Single and paired substitutions in a minibinder against a DNA methyltransferase

The target is a DNA methyltransferase, with this sequence: MAKRYQIILADPPWCYGSRGARGGKFGELDYSSMTISDMCRMDVESIASPVAHLYMWVTSPFLADCHAVASAWGFKQFIRCEKVWGKVKESGARHGVCGPHGMSDCEFLLLFARGGKTTSMYNGKKRNQYQLEKLPFTGKHSEKPDEFRDMIDHKYVDGLSKLEMFARYSVEGWDVFGNEAPNSITIETKPC

The starting minibinder is: MKEEIKKEYEKYLKIYKEEKDNVANMLVIILKQLLEELEENGKLSKETMAALEESRKIYEKRTQ

This is the structural model for those sequences.
Amino acid sequence: MAKRYQIILADPPWCYGSRGARGGKFGELDYSSMTISDMCRMDVESIASPVAHLYMWVTSPFLADCHAVASAWGFKQFIRCEKVWGKVKESGARHGVCGPHGMSDCEFLLLFARGGKTTSMYNGKKRNQYQLEKLPFTGKHSEKPDEFRDMIDHKYVDGLSKLEMFARYSVEGWDVFGNEAPNSITIETKPC
Amino acid sequence: MKEEIKKEYEKYLKIYKEEKDNVANMLVIILKQLLEELEENGKLSKETMAALEESRKIYEKRTQ
């Protein structure tokens, strides 16, 4: 195994089934949808550098459960909520989806770490980025604005190995793993 | 101690620059982290030392 990633960005296909599934039929597809247990079985730790950062996209219902996934992947330090994506229309007006508990108009990019001191990979430039980013929602529920990857890139020294998990397409400077991308790597699964 | 860490850092930095070896760069980062900890705290953390040892083992296996 040759490469160990120092920066990992993941947009997991969170499955609501563990929260009262709709009857288990399918049709709905879901190789793009994984339970907490399924995600914990991915052997991410074996492809991570001993010193590494994990950025994980999370929606509100999974804020508590995502820590078990990060820990199973070998990232036992939760650092902070790095970004909050406040969804807006191109006009700048709020964009939200109505739900039974109120409007859902934001998503969270959490930062986890492994390997001790967690600032050694930073380049020292322009790291005072604010957490709240109001960026357009483009009509696809699972796509995140590309600006967030750029903001991650700008924080770090050059030459780090970077992986985007659950990627939809290739991006220069990042290896990819996902259903819809030309995968750069394979990720093994742990036995139950 | 510090001088030995600097020597090892420079060794792997040279390998990384010449070969673009990802595992060598991993050691560069970890050794840099140790040097920063010595500068800031006057001591080394157990977590960083463990990460260095794991990385040395990964590097050794790669060269076999």

All structures and binding outcomes here are computed predictions rather than measurements.

The first variant is Glu40→Pro + Ala51→Val, and it ranks far worse than the starting design, with no reliable bound structure. Originally, Glu40 on the binder's second helix forms a salt bridge with target Lys117, while Ala51 on the third helix sits against target Pro50. Proline removes the charge and tends to disrupt helices, and valine puts a branched side chain where only a methyl group was. Either could be responsible, and the pair can't separate them.

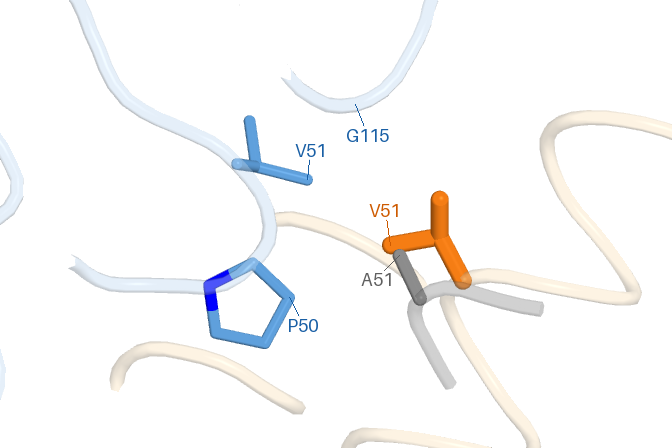
Ala51→Val near Pro50, Val51 and Gly115, with the old side chain in gray, the new one in orange and target residues in blue. In every panel, a dashed line is a polar contact in that particular model; the description keeps to bonds found in a majority of the models.

Met26→Leu makes predicted binding much weaker, and again no convincing complex emerges. Met26, on the second helix, lies across target Arg4, Ser49 and Pro50. Leucine is also hydrophobic, but it is shorter and branched. My reading is that this surface suits methionine's slender, flexible shape, so hydrophobicity alone is not enough.

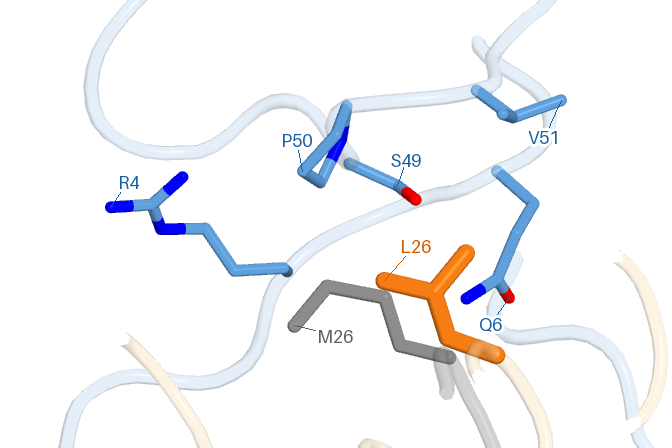
Met26→Leu beside target Arg4, Gln6, Ser49, Pro50 and Val51.

With Ser55→Ala, predicted binding is stronger, and this becomes the best design so far. Both side chains only graze target Pro50 from the third helix, so the changes show up elsewhere. Binder Ile30 now meets Pro50, and binder Lys32 rests against target Ser120, while binder Gln33 and Glu36 lose their contacts with target Lys117. Alanine favors helices more than serine does, so it may steady this helix and let the binder settle a little differently.

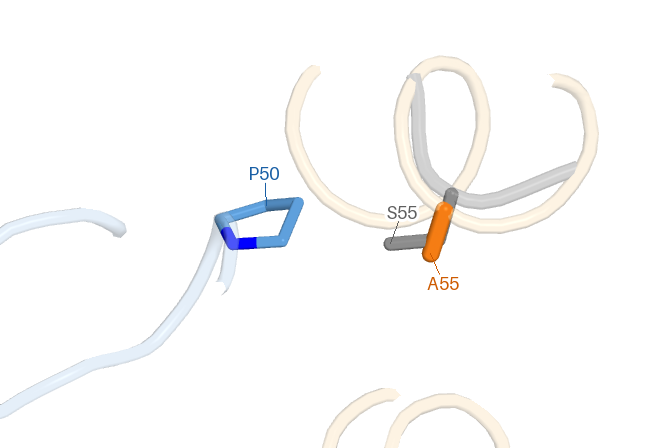
Ser55→Ala next to target Pro50.

Glu40→Tyr, tried on that design, ranks worse. The glutamate's salt bridge to target Lys117 disappears, and the tyrosine finds no lasting contact to replace it. A negative charge is a natural partner for that lysine, and a neutral ring apparently has little to offer here.

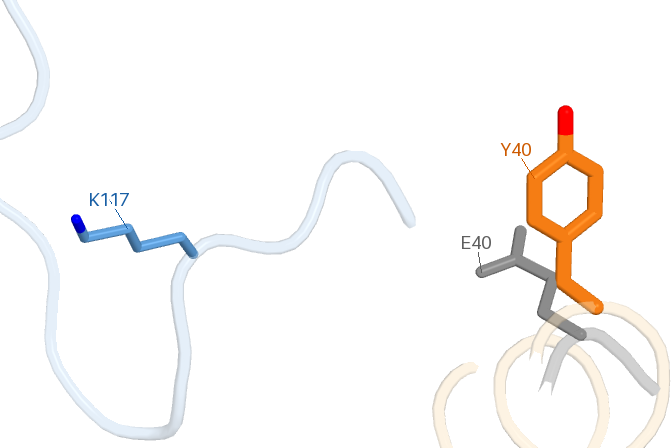
Glu40→Tyr with target Lys117.

For Gln33→Glu, predicted binding is far weaker. Gln33, on the second helix, touches target Val51 and hydrogen bonds to the backbone of target Gly115 and Thr118. Glutamate still engages this loop, bonding to the backbone of Lys117 and Thr118 and to Ser120, but binder Lys32 loses its hydrogen bond to the Ser120 backbone and binder Glu47 leaves target Gly116. The new contacts look respectable and don't explain so large a drop. One possibility is that the site needs a neutral amide, which both donates and accepts hydrogen bonds and is less costly to bury than a charge.

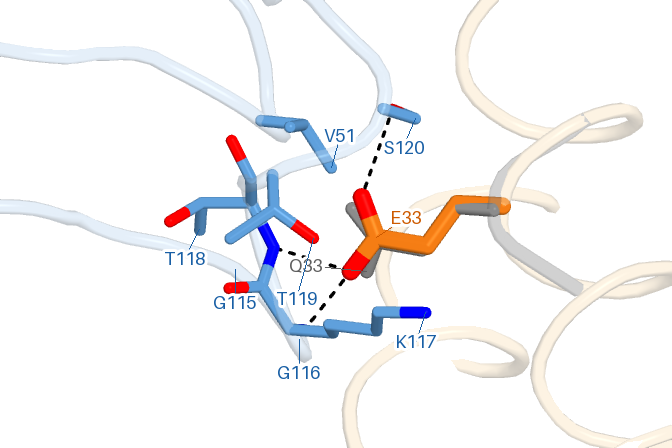
Gln33→Glu among target Val51 and the loop from Gly115 to Ser120.

Ile58→Gln ranks worse than the best design so far. From the third helix, isoleucine packs against target Arg4 and Pro50, whereas glutamine only brushes Arg4. Binder Gln33 picks up a contact with target Lys117, without making up the difference. The proline ring and the carbon stem of the arginine offer a nonpolar surface, which a polar amide probably covers poorly.

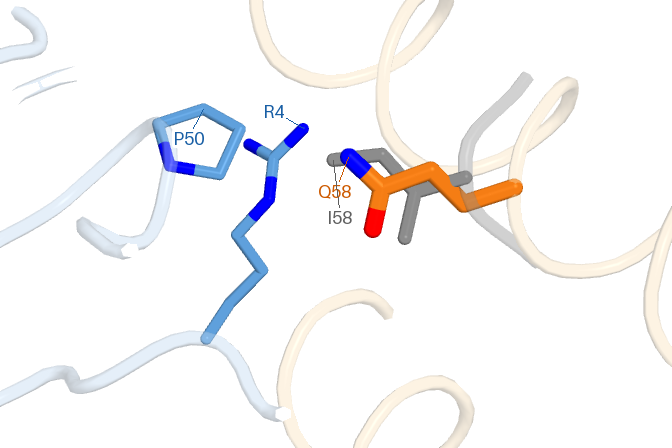
Ile58→Gln beside target Arg4 and Pro50.

Next is Glu54→Ser, where predicted binding is much weaker. In the best design so far, Glu54 on the third helix both touches target Pro50 and forms a salt bridge with target Arg4. Serine keeps a contact with Pro50 but has neither the reach nor the charge to pair with the arginine, and binder Ile30 comes away from Pro50 as well. The lost charge pair is a likely cause, perhaps compounded by serine's poorer fit in a helix.

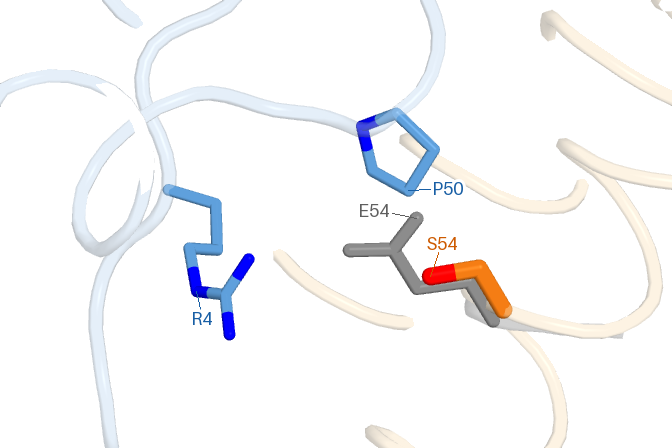
Glu54→Ser with target Arg4 and Pro50.

The pair Glu40→Ile + Ile58→Met ranks worse. Isoleucine at 40 gives up the salt bridge to target Lys117 and makes no consistent contact, much as tyrosine did. Methionine at 58 still lies against target Arg4 and Pro50, but binder Met26 and Ile30 both lose touch with Pro50. The missing salt bridge and the looser packing are both plausible causes, so this is no verdict on Met58 alone.

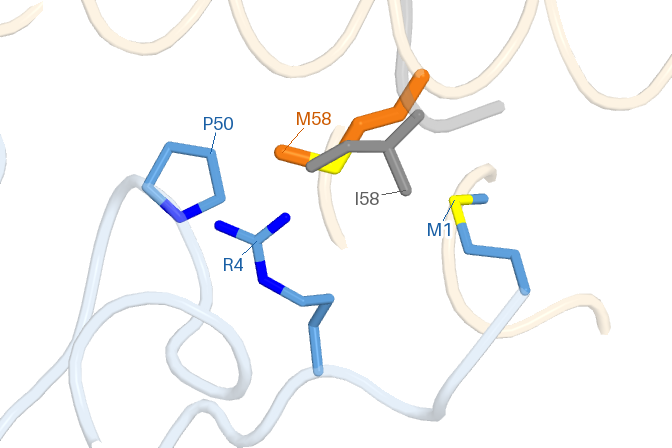
The Ile58→Met half of the pair, near target Met1, Arg4 and Pro50.

Glu47→Pro leaves predicted binding far weaker, with no dependable placement on the target. Glu47, early in the third helix, rests against target Gly115 and Gly116. Glycines expose their backbone to close approach, so this contact may be sensitive to the binder's local shape. Proline could alter that shape as well as removing the glutamate's reach, though there is no trustworthy complex to check this against.

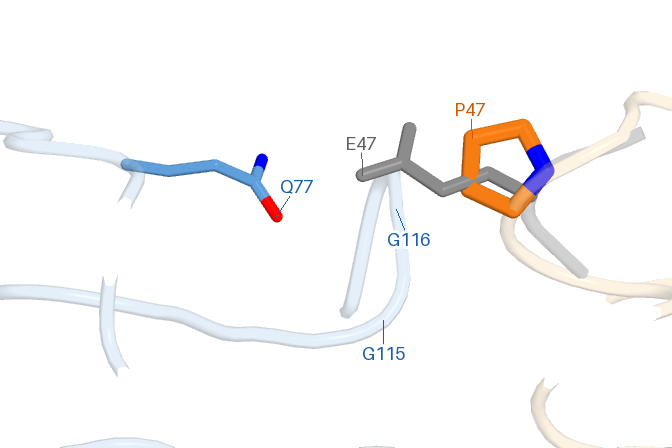
Glu47→Pro laid onto the earlier design's pose, near target Gln77, Gly115 and Gly116.

Ala51→Leu also ranks far worse. Leucine keeps alanine's contact with target Pro50 and extends to target Gly115, and binder Gln33 gains a contact with target Lys117. However, binder Glu54 loses its salt bridge to target Arg4, binder Glu47 leaves target Gly116, and binder Lys32 no longer packs against target Ser120. This suggests that the larger side chain wedges the surfaces apart. Crowding would also fit the earlier pair containing valine at this position.

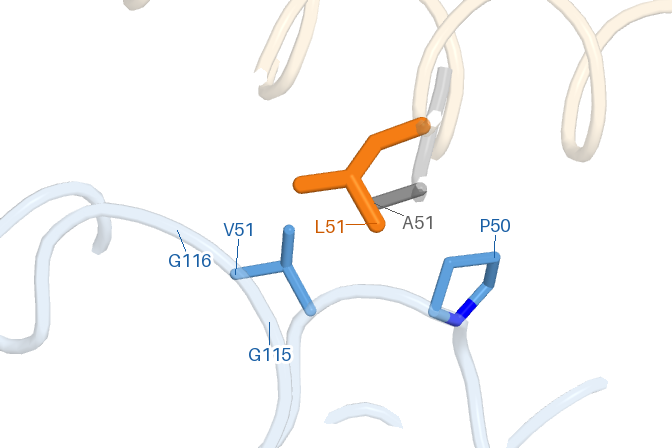
Ala51→Leu among target Pro50, Val51, Gly115 and Gly116.

Met26→Phe gives weaker predicted binding, although a complex still forms in the model. The ring keeps target Arg4 and Ser49 and reaches Gln6, but gives up Pro50. Binder Ile30 also loses Pro50, and binder Asn25 loses its hydrogen bond to the backbone of target Gly159. Taken with the leucine result, this suggests that neither a branched chain nor a rigid ring follows the surface as well as methionine.

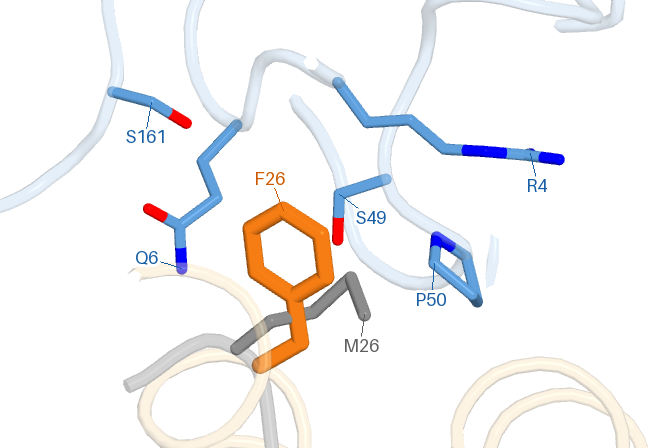
Met26→Phe beside target Arg4, Gln6, Ser49, Pro50 and Ser161.

Gln33→Lys ranks far worse and yields no credible bound arrangement. It removes the amide that bonds to the backbone of target Gly115 and Thr118, and puts a longer, positive side chain near target Lys117. Repulsion might contribute, but the negative glutamate also fared badly. A need for a neutral hydrogen-bonding group fits both results better.

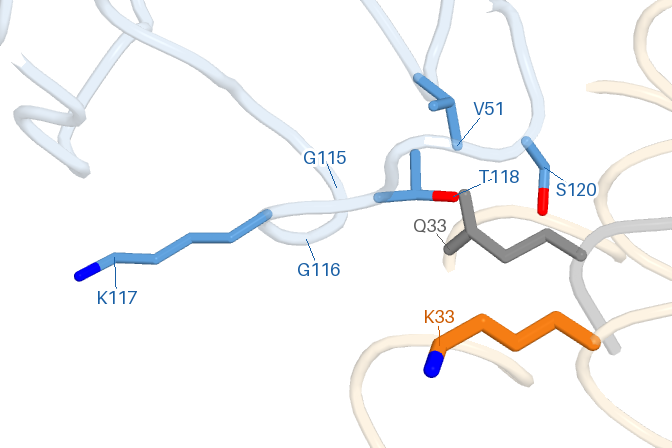
Gln33→Lys near target Val51, Gly115, Gly116, Lys117, Thr118 and Ser120.

With Thr48→Val, predicted binding is stronger, so it joins Ala55 in the best design so far. Threonine, on the third helix, makes only glancing contact with target Gly115, and valine is similarly light on Gly115 and Thr118. The swap replaces a hydroxyl with a methyl at nearly the same size. Nearby, binder Gln33 trades its hydrogen bond to the Gly115 backbone for bonds to the backbone of target Thr119 and Ser120, while binder Ile30 loses target Pro50. The benefit may be indirect, through a better seating of Gln33 in the loop.

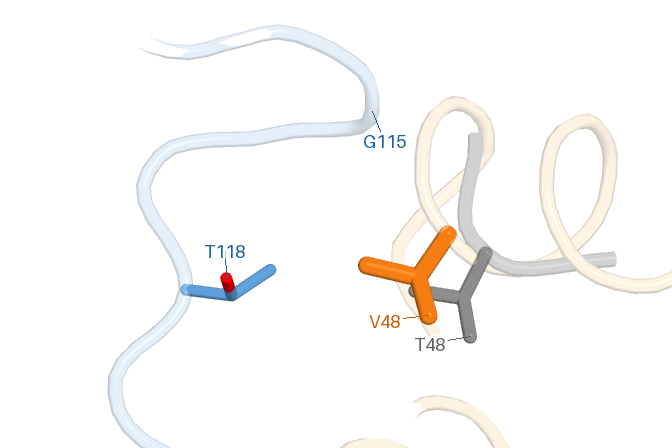
Thr48→Val next to target Gly115 and Thr118.

Met26→Glu + Glu47→His ranks far worse, and no bound structure can be trusted. Met26 has been covering target Arg4, Gln6, Ser49 and Pro50, and Glu47 has been touching target Gly116. Although a glutamate near Arg4 sounds attractive, it puts a charge where a nonpolar chain was packed. That fits the sensitivity already seen at 26, but the histidine could be contributing too.

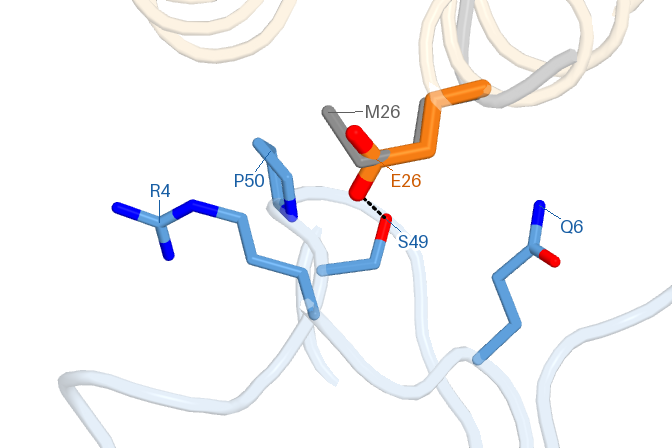
The Met26→Glu half of the pair, near target Arg4, Gln6, Ser49 and Pro50.

Ile29→Trp + Ile58→Leu ranks better, and both substitutions are carried forward. Ile29, on the second helix, packs against target Met121 and Leu160, and its backbone hydrogen bonds to target Ser120. Tryptophan keeps all of this and spreads onto Ser120 and Val157, while leucine at 58 preserves the packing against target Arg4 and Pro50. Elsewhere, binder Tyr16 gains a hydrogen bond to the backbone of target Gly159, and binder Asn22 touches target Lys3 and bonds to the Arg4 backbone. Binder Lys32 loses its hydrogen bond to the Ser120 backbone. A broad ring covering more of a hydrophobic patch is an appealing explanation, but neither substitution is tested alone.

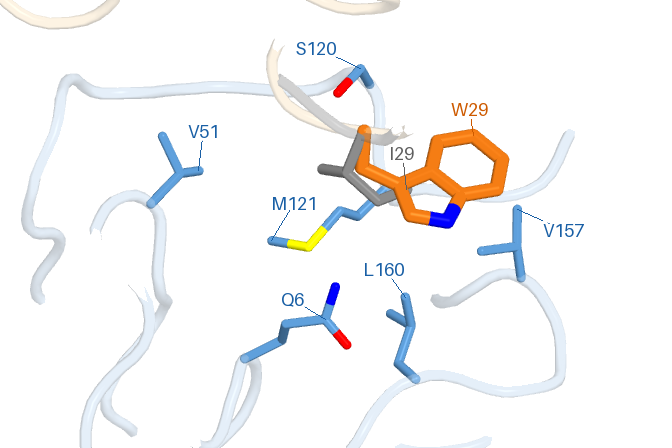
The Ile29→Trp half of the pair, among target Gln6, Val51, Ser120, Met121, Val157 and Leu160.

Asn25→Ile makes predicted binding weaker. Asn25, on the second helix, hydrogen bonds to target Gln6 and the backbone of target Gly159, whereas isoleucine can only lean against Gly159. Binder Tyr16 loses its bond to Gly159 too, and a new one from binder Asn22 to target Ser161 does not compensate. This spot seems to need a polar partner, even right beside the hydrophobic patch.

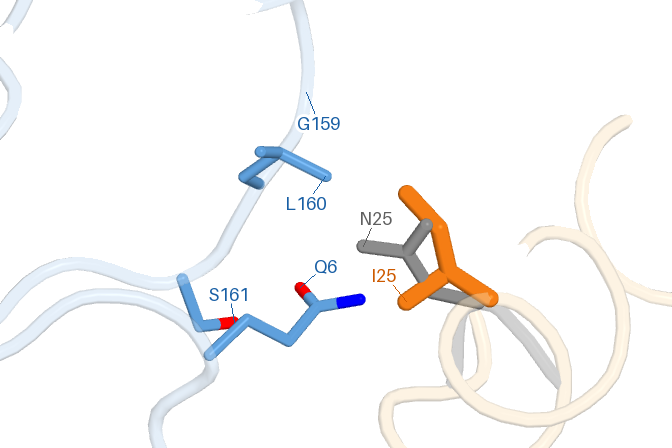
Asn25→Ile near target Gln6, Gly159, Leu160 and Ser161.

The best design overall therefore carries Ile29→Trp + Thr48→Val + Ser55→Ala + Ile58→Leu. It ranks far better than the start, and its interface is predicted with confidence.

Its sequence is: MKEEIKKEYEKYLKIYKEEKDNVANMLVWILKQLLEELEENGKLSKEVMAALEEARKLYEKRTQ

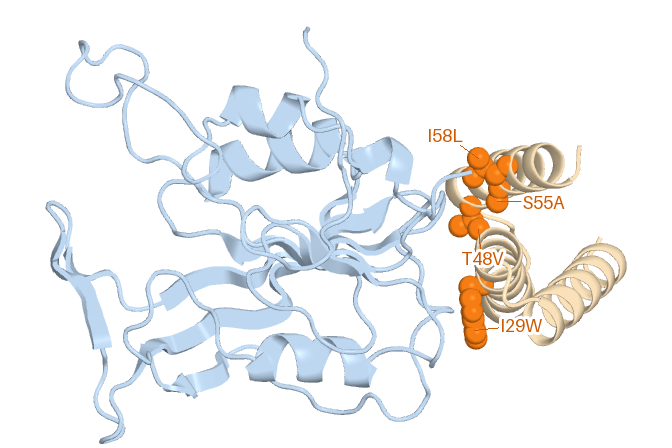
The final complex, with the target in pale blue, the binder in pale orange and side chains that differ from the start as orange spheres.

For this target, the predictions favor a binder whose second and third helices combine fitted nonpolar packing with neutral hydrogen bonds to the target's loops. Around target Arg4 and Pro50, they favor flexible methionine at binder position 26, small alanine at 51, glutamate at 54 and an aliphatic side chain at 58. The patch of target Met121, Val157 and Leu160 accommodates tryptophan at 29, favored together with leucine at 58. Amides suit the polar sites, with Asn25 facing target Gln6 and Gly159, and Gln33 facing target Thr118 to Ser120. At the fringe, valine at 48 and alanine at 55 are preferred to their hydroxyl-bearing counterparts.

The predictions argue against a branched or aromatic replacement at 26, either charge at 33, extra bulk at 51, proline at 47, a hydrophobic residue at 25 and a polar one at 58. They also favor keeping Glu40 and Glu54, since replacing either ranks worse, although their salt bridges to target Lys117 and Arg4 are not among the final model's contacts.